Designing a minibinder against a lipocalin-like protein

The target is a lipocalin-like domain-containing protein from Cyclobacteriaceae, or possibly one domain of it: MELLEGQFPLGVWTDLRYEQEALVLNRSEELKKNTMGYVFKANGTLIVRDLAGWCGTPPIITDDYSGKWRLQGNILKIERQYWGGSFIQQWEILEAGSQQATIKLIESESRN

The starting binder has 80 residues: SGGSESEYEDEEVRLRLRDKNGKIRELPFRMKKRKGHKFTEQLKNAILFKAMQMVQEAVNKYGLENPSEAQRQLEEFLNQ

Backbone model:
Amino acid sequence: MELLEGQFPLGVWTDLRYEQEALVLNRSEELKKNTMGYVFKANGTLIVRDLAGWCGTPPIITDDYSGKWRLQGNILKIERQYWGGSFIQQWEILEAGSQQATIKLIESESRN
Amino acid sequence: SGGSESEYEDEEVRLRLRDKNGKIRELPFRMKKRKGHKFTEQLKNAILFKAMQMVQEAVNKYGLENPSEAQRQLEEFLNQ
């Protein structure tokens, strides 16, 4: 399937927020310092800015982790690293606009 | 032990979730919180982002009926 420029998930998405069992993402021009976010690249790779560890103390410290993504129907499949290993995940796309999207995590498996 | 002169105290929320067989599973999440301060919106979102991914794995592994209750419990804790 061919994705057009500006179509979810391509580009940078940040200001992540959970609402009603779903993750809301907002398009941005760039990732924000110490803030969760995704960069989905057209070649099927991604960068995820995520917590550097299980630290519940301010300031929030993040690192950038690599991954891969693909679409299969309305399911966004992500395989990506985090500080403790890797995740293999499936997100159901509930709503996808050019500036805001809503996705629901339906499967997640961690590997060390 | 958060009784020292430390600026931070340990916090733990235990999410209590029922599996499809009726058994209660507890998922503990520990974090540090600055004494006398509420969680910032930025920190709440980061905690939710990480915790819900681990909750979803537990849902898949133990057959929990849905993760919405985990999110509700976690949000209640984070908003106090």

The site spans several target strands and loops. The binder's first helix lies across target Y18, L23, M36, D50 and R80 and reaches the strand running from L105 to S110. Its second helix meets target Y18 and E21, while its strands face the target loop from W54 to I60.

All structures and outcomes here come from computer predictions of the complex, and none is measured. Each step mutates the working design, meaning the best binder so far, and mutations carry forward only when they improve on it.

What happens when L43F and L48Y put aromatic rings on the first helix?

Result: Predicted affinity is lower. In the starting binder, L43 rests against target G56 and I60, and L48 against target Y18. The mutant cannot be placed reliably. The rings may be too bulky, but neither can be blamed individually.

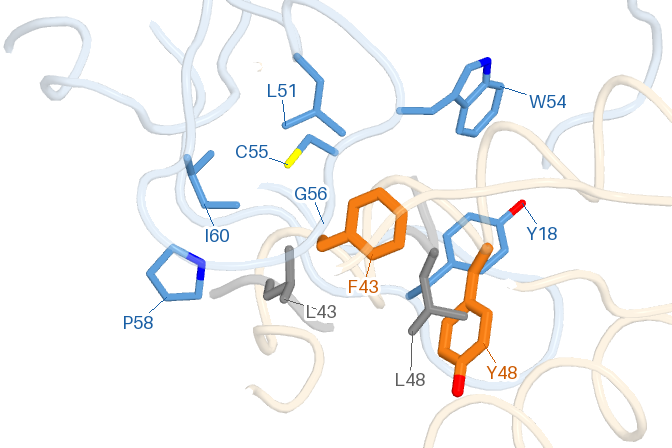
L43F and L48Y near target Y18, G56 and I60, with old side chains gray, new ones orange and target residues blue. These views use one predicted model apiece and draw its polar contacts as dashes; the discussion ignores those that don't recur across predictions.

What does N60K do farther along that helix?

Result: The binder is predicted to bind worse. Its asparagine touches target E107 and hydrogen-bonds to the backbone of S108. Lysine may be too long to replace that bond, though the mutant's position is too uncertain to tell.

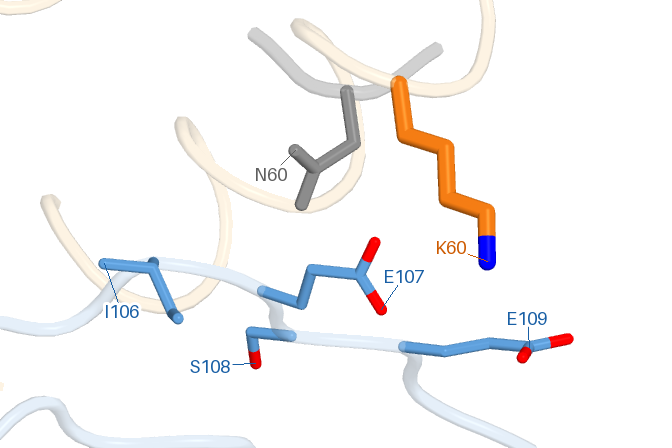
N60K beside target I106 through E109.

How do L48E and Q71I, one on each helix, fare together?

Result: The pair scores below the working design. Both original residues lean on target Y18, and binder Q71 also hydrogen-bonds to the backbone of target E21. No dependable arrangement emerges for the mutant, but glutamate is less hydrophobic than leucine, and an isoleucine side chain cannot hydrogen-bond.

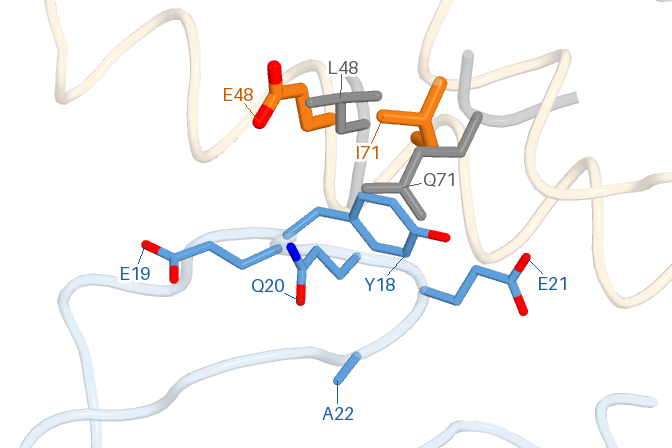
L48E and Q71I near target Y18 and E21.

What if the first helix takes Q53L and N60H?

Result: Predicted affinity is about the same, so the starting binder stays. Leucine keeps glutamine's contact with target L105 but gives up hydrogen bonds to target R80 and Q89. Histidine bonds to the target backbone at I106 instead of S108. Gains and losses may cancel.

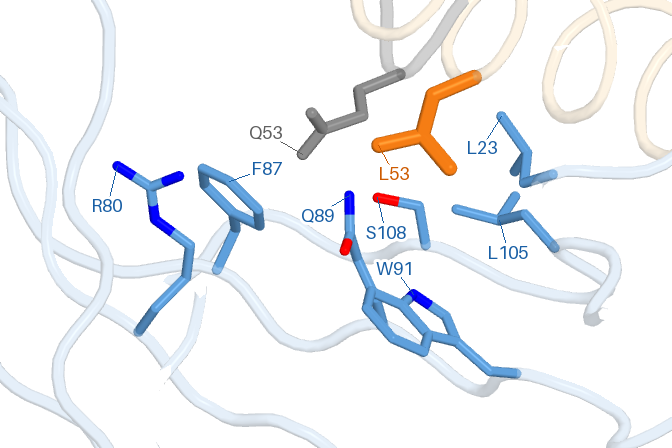
Q53L among target R80, F87, Q89 and L105.

What follows from F49I, in the middle of the first helix?

Result: The modelled interaction gets much stronger, and this becomes the working design. Phenylalanine contacts target L16, L23, M36, Y38 and D50, whereas isoleucine keeps only the hydrophobic L16, L23 and M36. The smaller, branched side chain probably fits this patch more comfortably, even though it touches less.

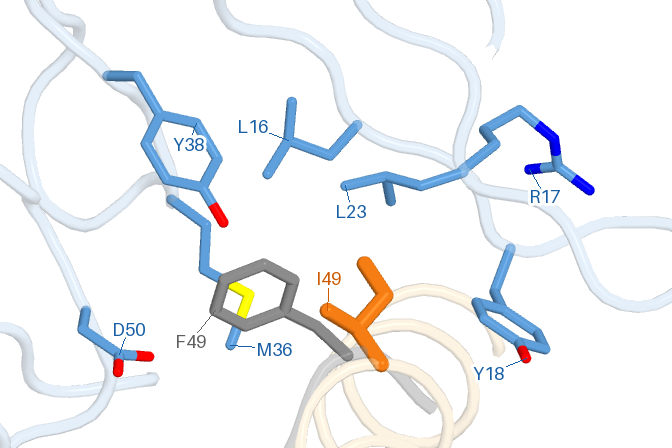
F49I with target L16, L23, M36, Y38 and D50.

How does the same helix respond to M52V and E57Y?

Result: By the model, the design is far less likely to bind. Binder M52 lies against target Y18, while E57 hydrogen-bonds to target S110. Valine has less reach and tyrosine replaces a charge with a bulky ring, but without a trustworthy mutant complex the cause stays open.

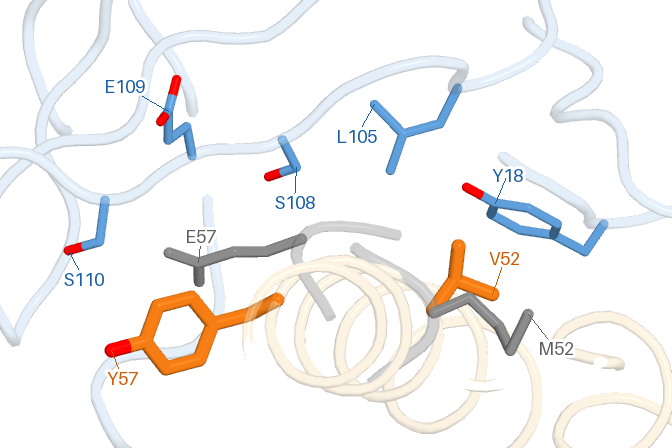
M52V and E57Y near target Y18 and S108 through S110.

What about F29R, on the binder's second strand?

Result: It scores below the working design. Arginine still lies against target W54, and binder R30 gains a hydrogen bond to that residue, but the backbone bond from binder K32 to target G56 disappears. An aromatic partner for the tryptophan may align the strand better.

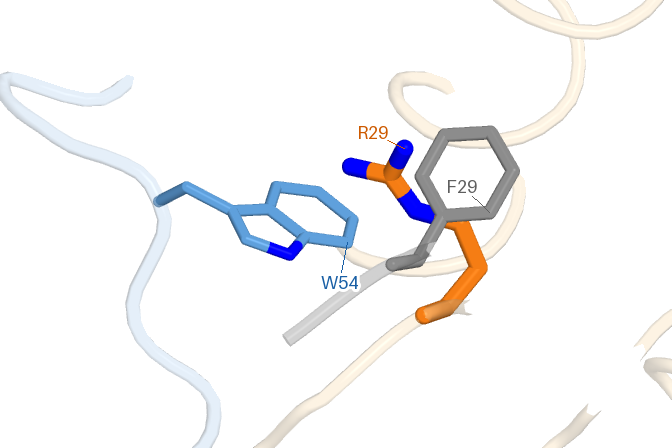
F29R beside target W54.

What happens when K32G removes a side chain from that strand?

Result: The modelled interaction is essentially unchanged, and lysine stays. The hydrogen bond to target G56 joins backbone to backbone, so glycine makes it too.

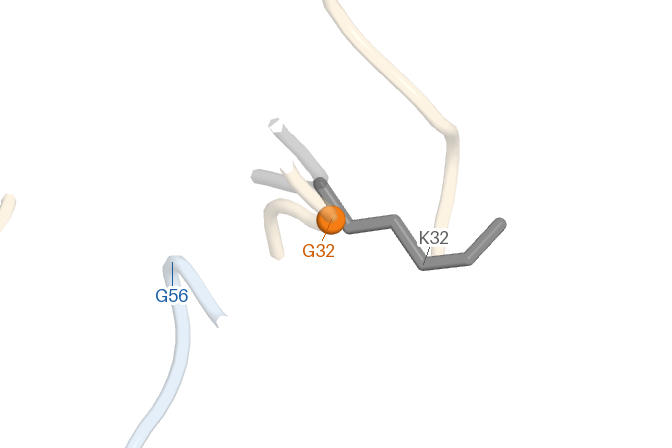
K32G beside target G56.

What comes of R34Q on the second strand with N45Q on the first helix?

Result: Predicted affinity is higher, and both mutations join the working design. Binder position 34 only grazes the target loop, before and after. N45 hydrogen-bonds to the backbones of target L16 and Y18; the longer Q45 keeps the Y18 bond and rests on target R17. Binder F39 and M54 also gain contacts with target G56 and Y82, respectively. The added packing may help, but neither mutation can be credited alone.

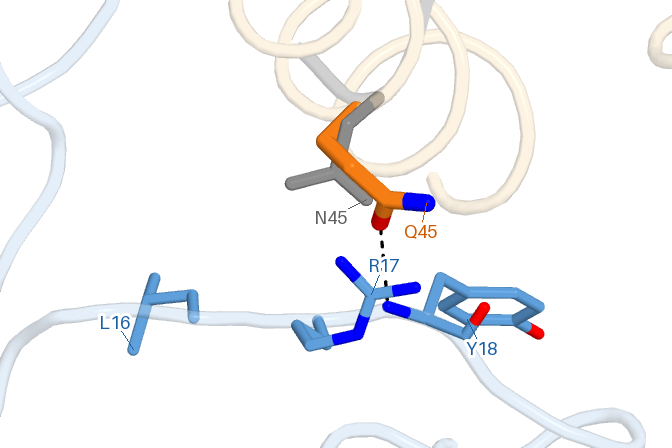
N45Q with target L16, R17 and Y18.

How does R30M on the second strand fare with L48E on the first helix?

Result: The mutant is predicted to bind worse. Position 30 still just brushes target W54, and E48 still meets target Y18. However, binder F29 loses target W54, while binder K32 and F39 lose target G56. This suggests a looser hold on the loop, despite some new contacts elsewhere.

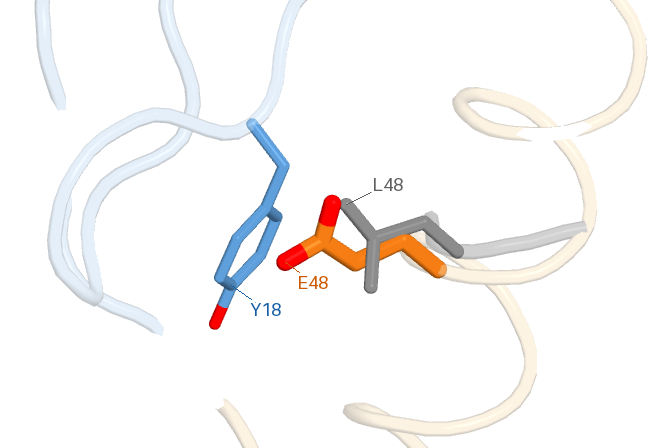
L48E beside target Y18.

What does Q56R change on the first helix?

Result: It scores about level with the working design and is not kept. Arginine covers the same target stretch, L105 to S108, with its hydrogen bond moving from the backbone of I106 to that of L105.

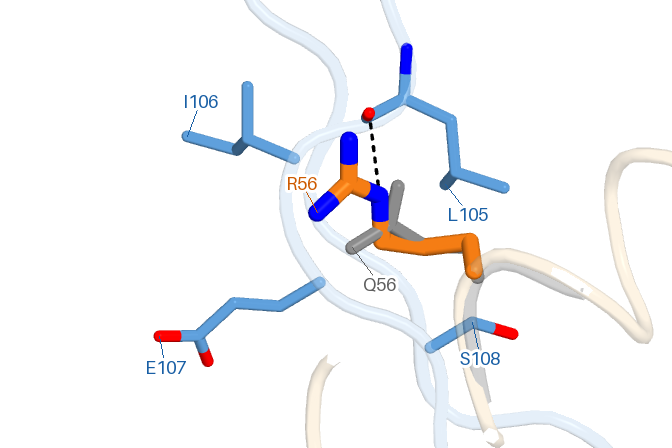
Q56R along target L105 through S108.

What if F29A trims the second strand's ring to a methyl group?

Result: The modelled interaction gets weaker. Alanine makes no lasting contact with target W54, and binder M31, K32 and F39 all lose touch with target G56. Together with F29R, this suggests that phenylalanine helps seat the strand against the loop.

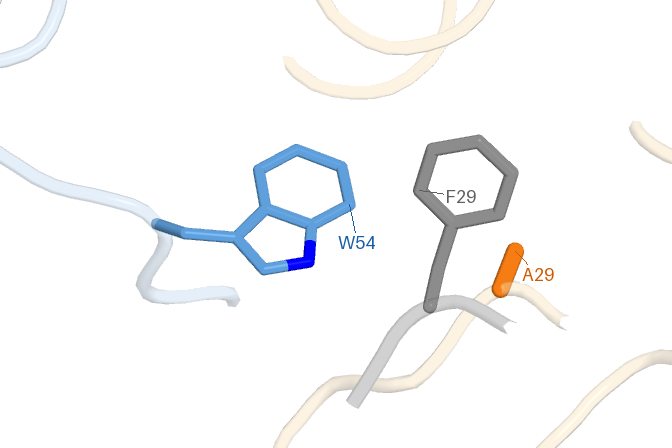
F29A beside target W54.

What is the effect of A51P within the first helix?

Result: Predicted affinity is far lower. Alanine only skims target W54, yet with proline the binder finds no convincing placement. Proline lacks the backbone hydrogen a helix needs, so it probably distorts the main binding helix.

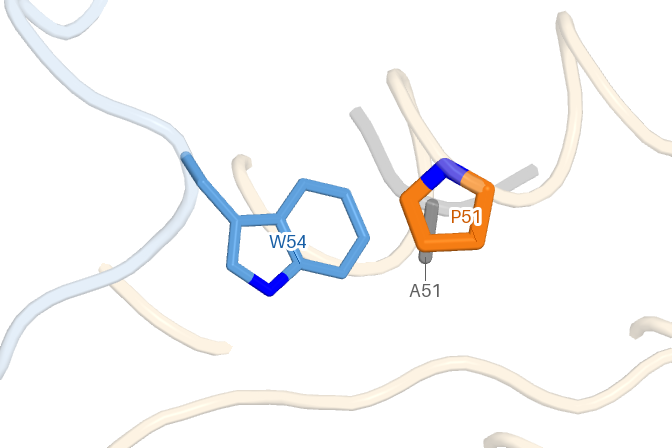
A51P near target W54.

How does the first helix take Q56V?

Result: The design is predicted to bind about equally well, and glutamine remains. Valine touches target L105 and E107 but makes no hydrogen bond to I106, and binder N60 loses its contacts with target E107 and S108. Why these losses cost so little is unclear.

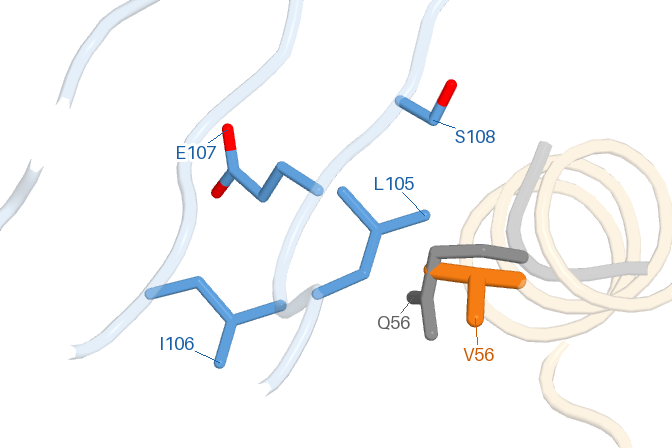
Q56V along target L105 through S108.

What happens with S1W at the binder's tip and M31H on its second strand?

Result: The pair scores far below the working design. Position 1 has no stable target contact in either form. Histidine gives up methionine's packing against target G56, while binder K50 and M54 lose packing against target D50 and Y82, respectively. M31H is nearer the interface, but its effect is not isolated.

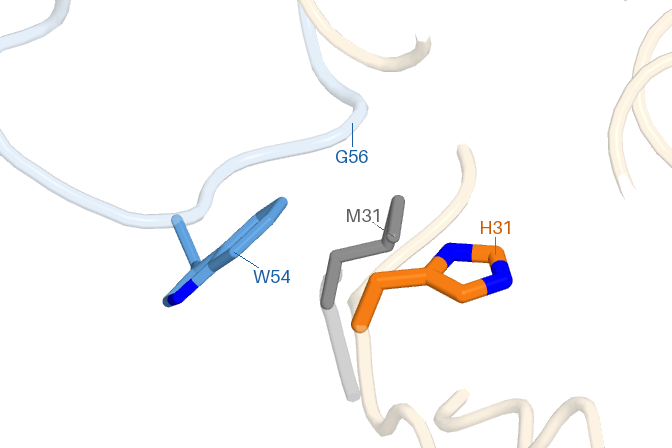
M31H near target W54 and G56.

What do Q53E on the first helix and P67K on the second bring?

Result: The binder is more likely to bind, by the model, and both mutations are carried forward. Glutamate turns a hydrogen bond with target R80 into a salt bridge, keeps target Q89 and L105, and adds F87, although it sits near the like-charged target D50. Proline hardly reaches target E21, whereas lysine hydrogen-bonds to the backbone of target L105. Either mutation, or both, could explain the gain.

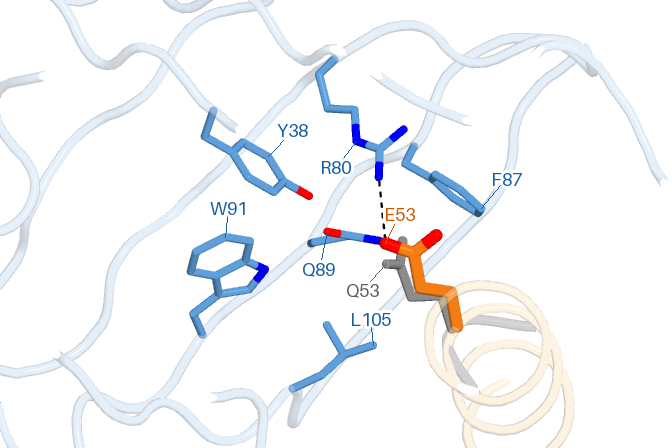
Q53E among target R80, F87, Q89 and L105.

What about L43Q and Q71F, one on each helix?

Result: Predicted affinity hardly moves, and neither is kept. Position 43 trades target G56, T57 and I60 for P58. Phenylalanine keeps target Y18 but loses glutamine's bond to the E21 backbone. New contacts, including binder M52 with target W91, may offset the losses.

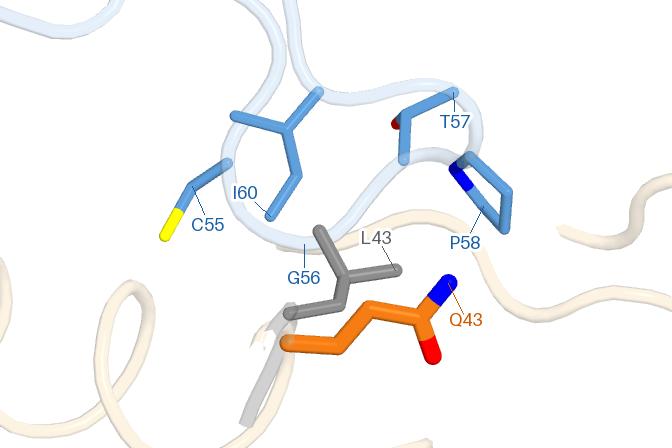
L43Q near target G56, T57, P58 and I60.

What does K32R do on the second strand?

Result: The modelled interaction stays about as strong, so the working design is unchanged. Arginine preserves the backbone bond to target G56, as glycine does, suggesting that the side chain matters little here.

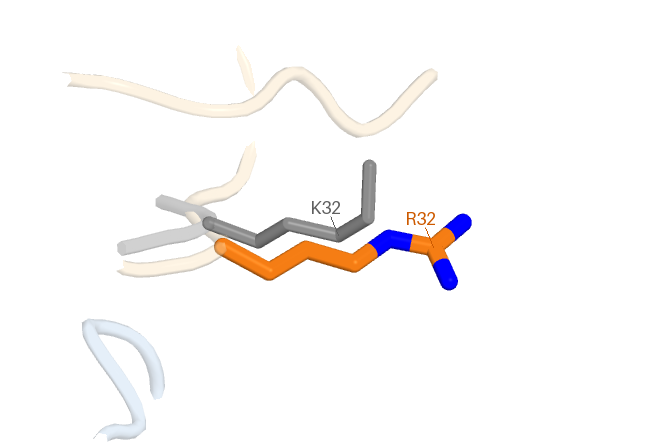
K32R, with no target residue close enough to be drawn.

How do M31W on the second strand and Q42Y on the first helix fare?

Result: The design is predicted to bind worse. Tryptophan contacts target W54 in place of C55 and G56. Tyrosine keeps target I60 and adds T35, but loses glutamine's hydrogen bond to the backbone of target N34. The new ring contacts may not make up for those surrendered.

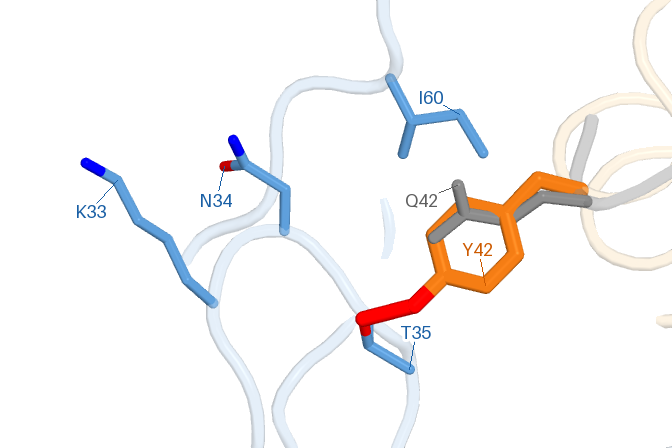
Q42Y near target N34, T35 and I60.

The best design overall carries R34Q, N45Q, F49I, Q53E and P67K. Its interface is modelled with confidence, and it is predicted to bind far better than the start: SGGSESEYEDEEVRLRLRDKNGKIRELPFRMKKQKGHKFTEQLKQAILIKAMEMVQEAVNKYGLENKSEAQRQLEEFLNQ

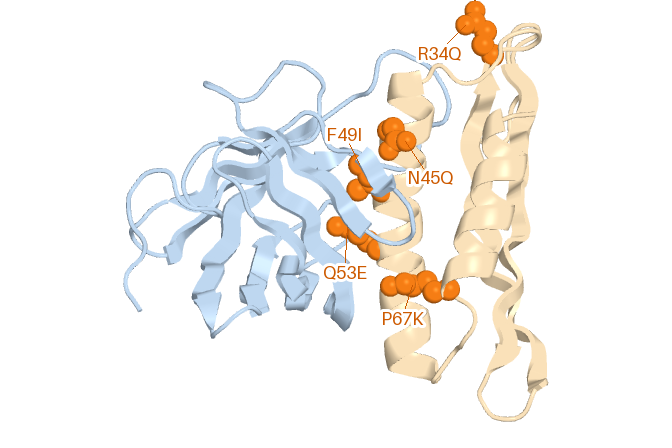
The whole final complex, with the target pale blue, the binder pale orange and side chains that differ from the start as orange spheres.

What does this target want from a binder? The predictions favor an unbroken first helix with a compact hydrophobic side chain at position 49, facing target L16, L23 and M36. Isoleucine there is the only gain traced to a single mutation. They also favor binder Q45 at the backbone of target Y18, E53 at target R80 and K67 at the backbone of target L105, though each comes from a paired change.

Along the target's W54 loop, the predictions favor an aromatic residue at binder position 29, probably methionine at 31, and a backbone hydrogen bond at 32. Hydrophobic residues at 48 and 52 appear to suit target Y18, and the polar binder residues Q42, E57 and N60 are reasonable to keep. Positions 32 and 56 tolerate varied side chains. The changes to avoid are proline at 51, lysine at 60 and arginine or alanine at 29. Glutamate at 48 and the pairs M52V with E57Y and S1W with M31H are also disfavored, although their individual effects remain unresolved.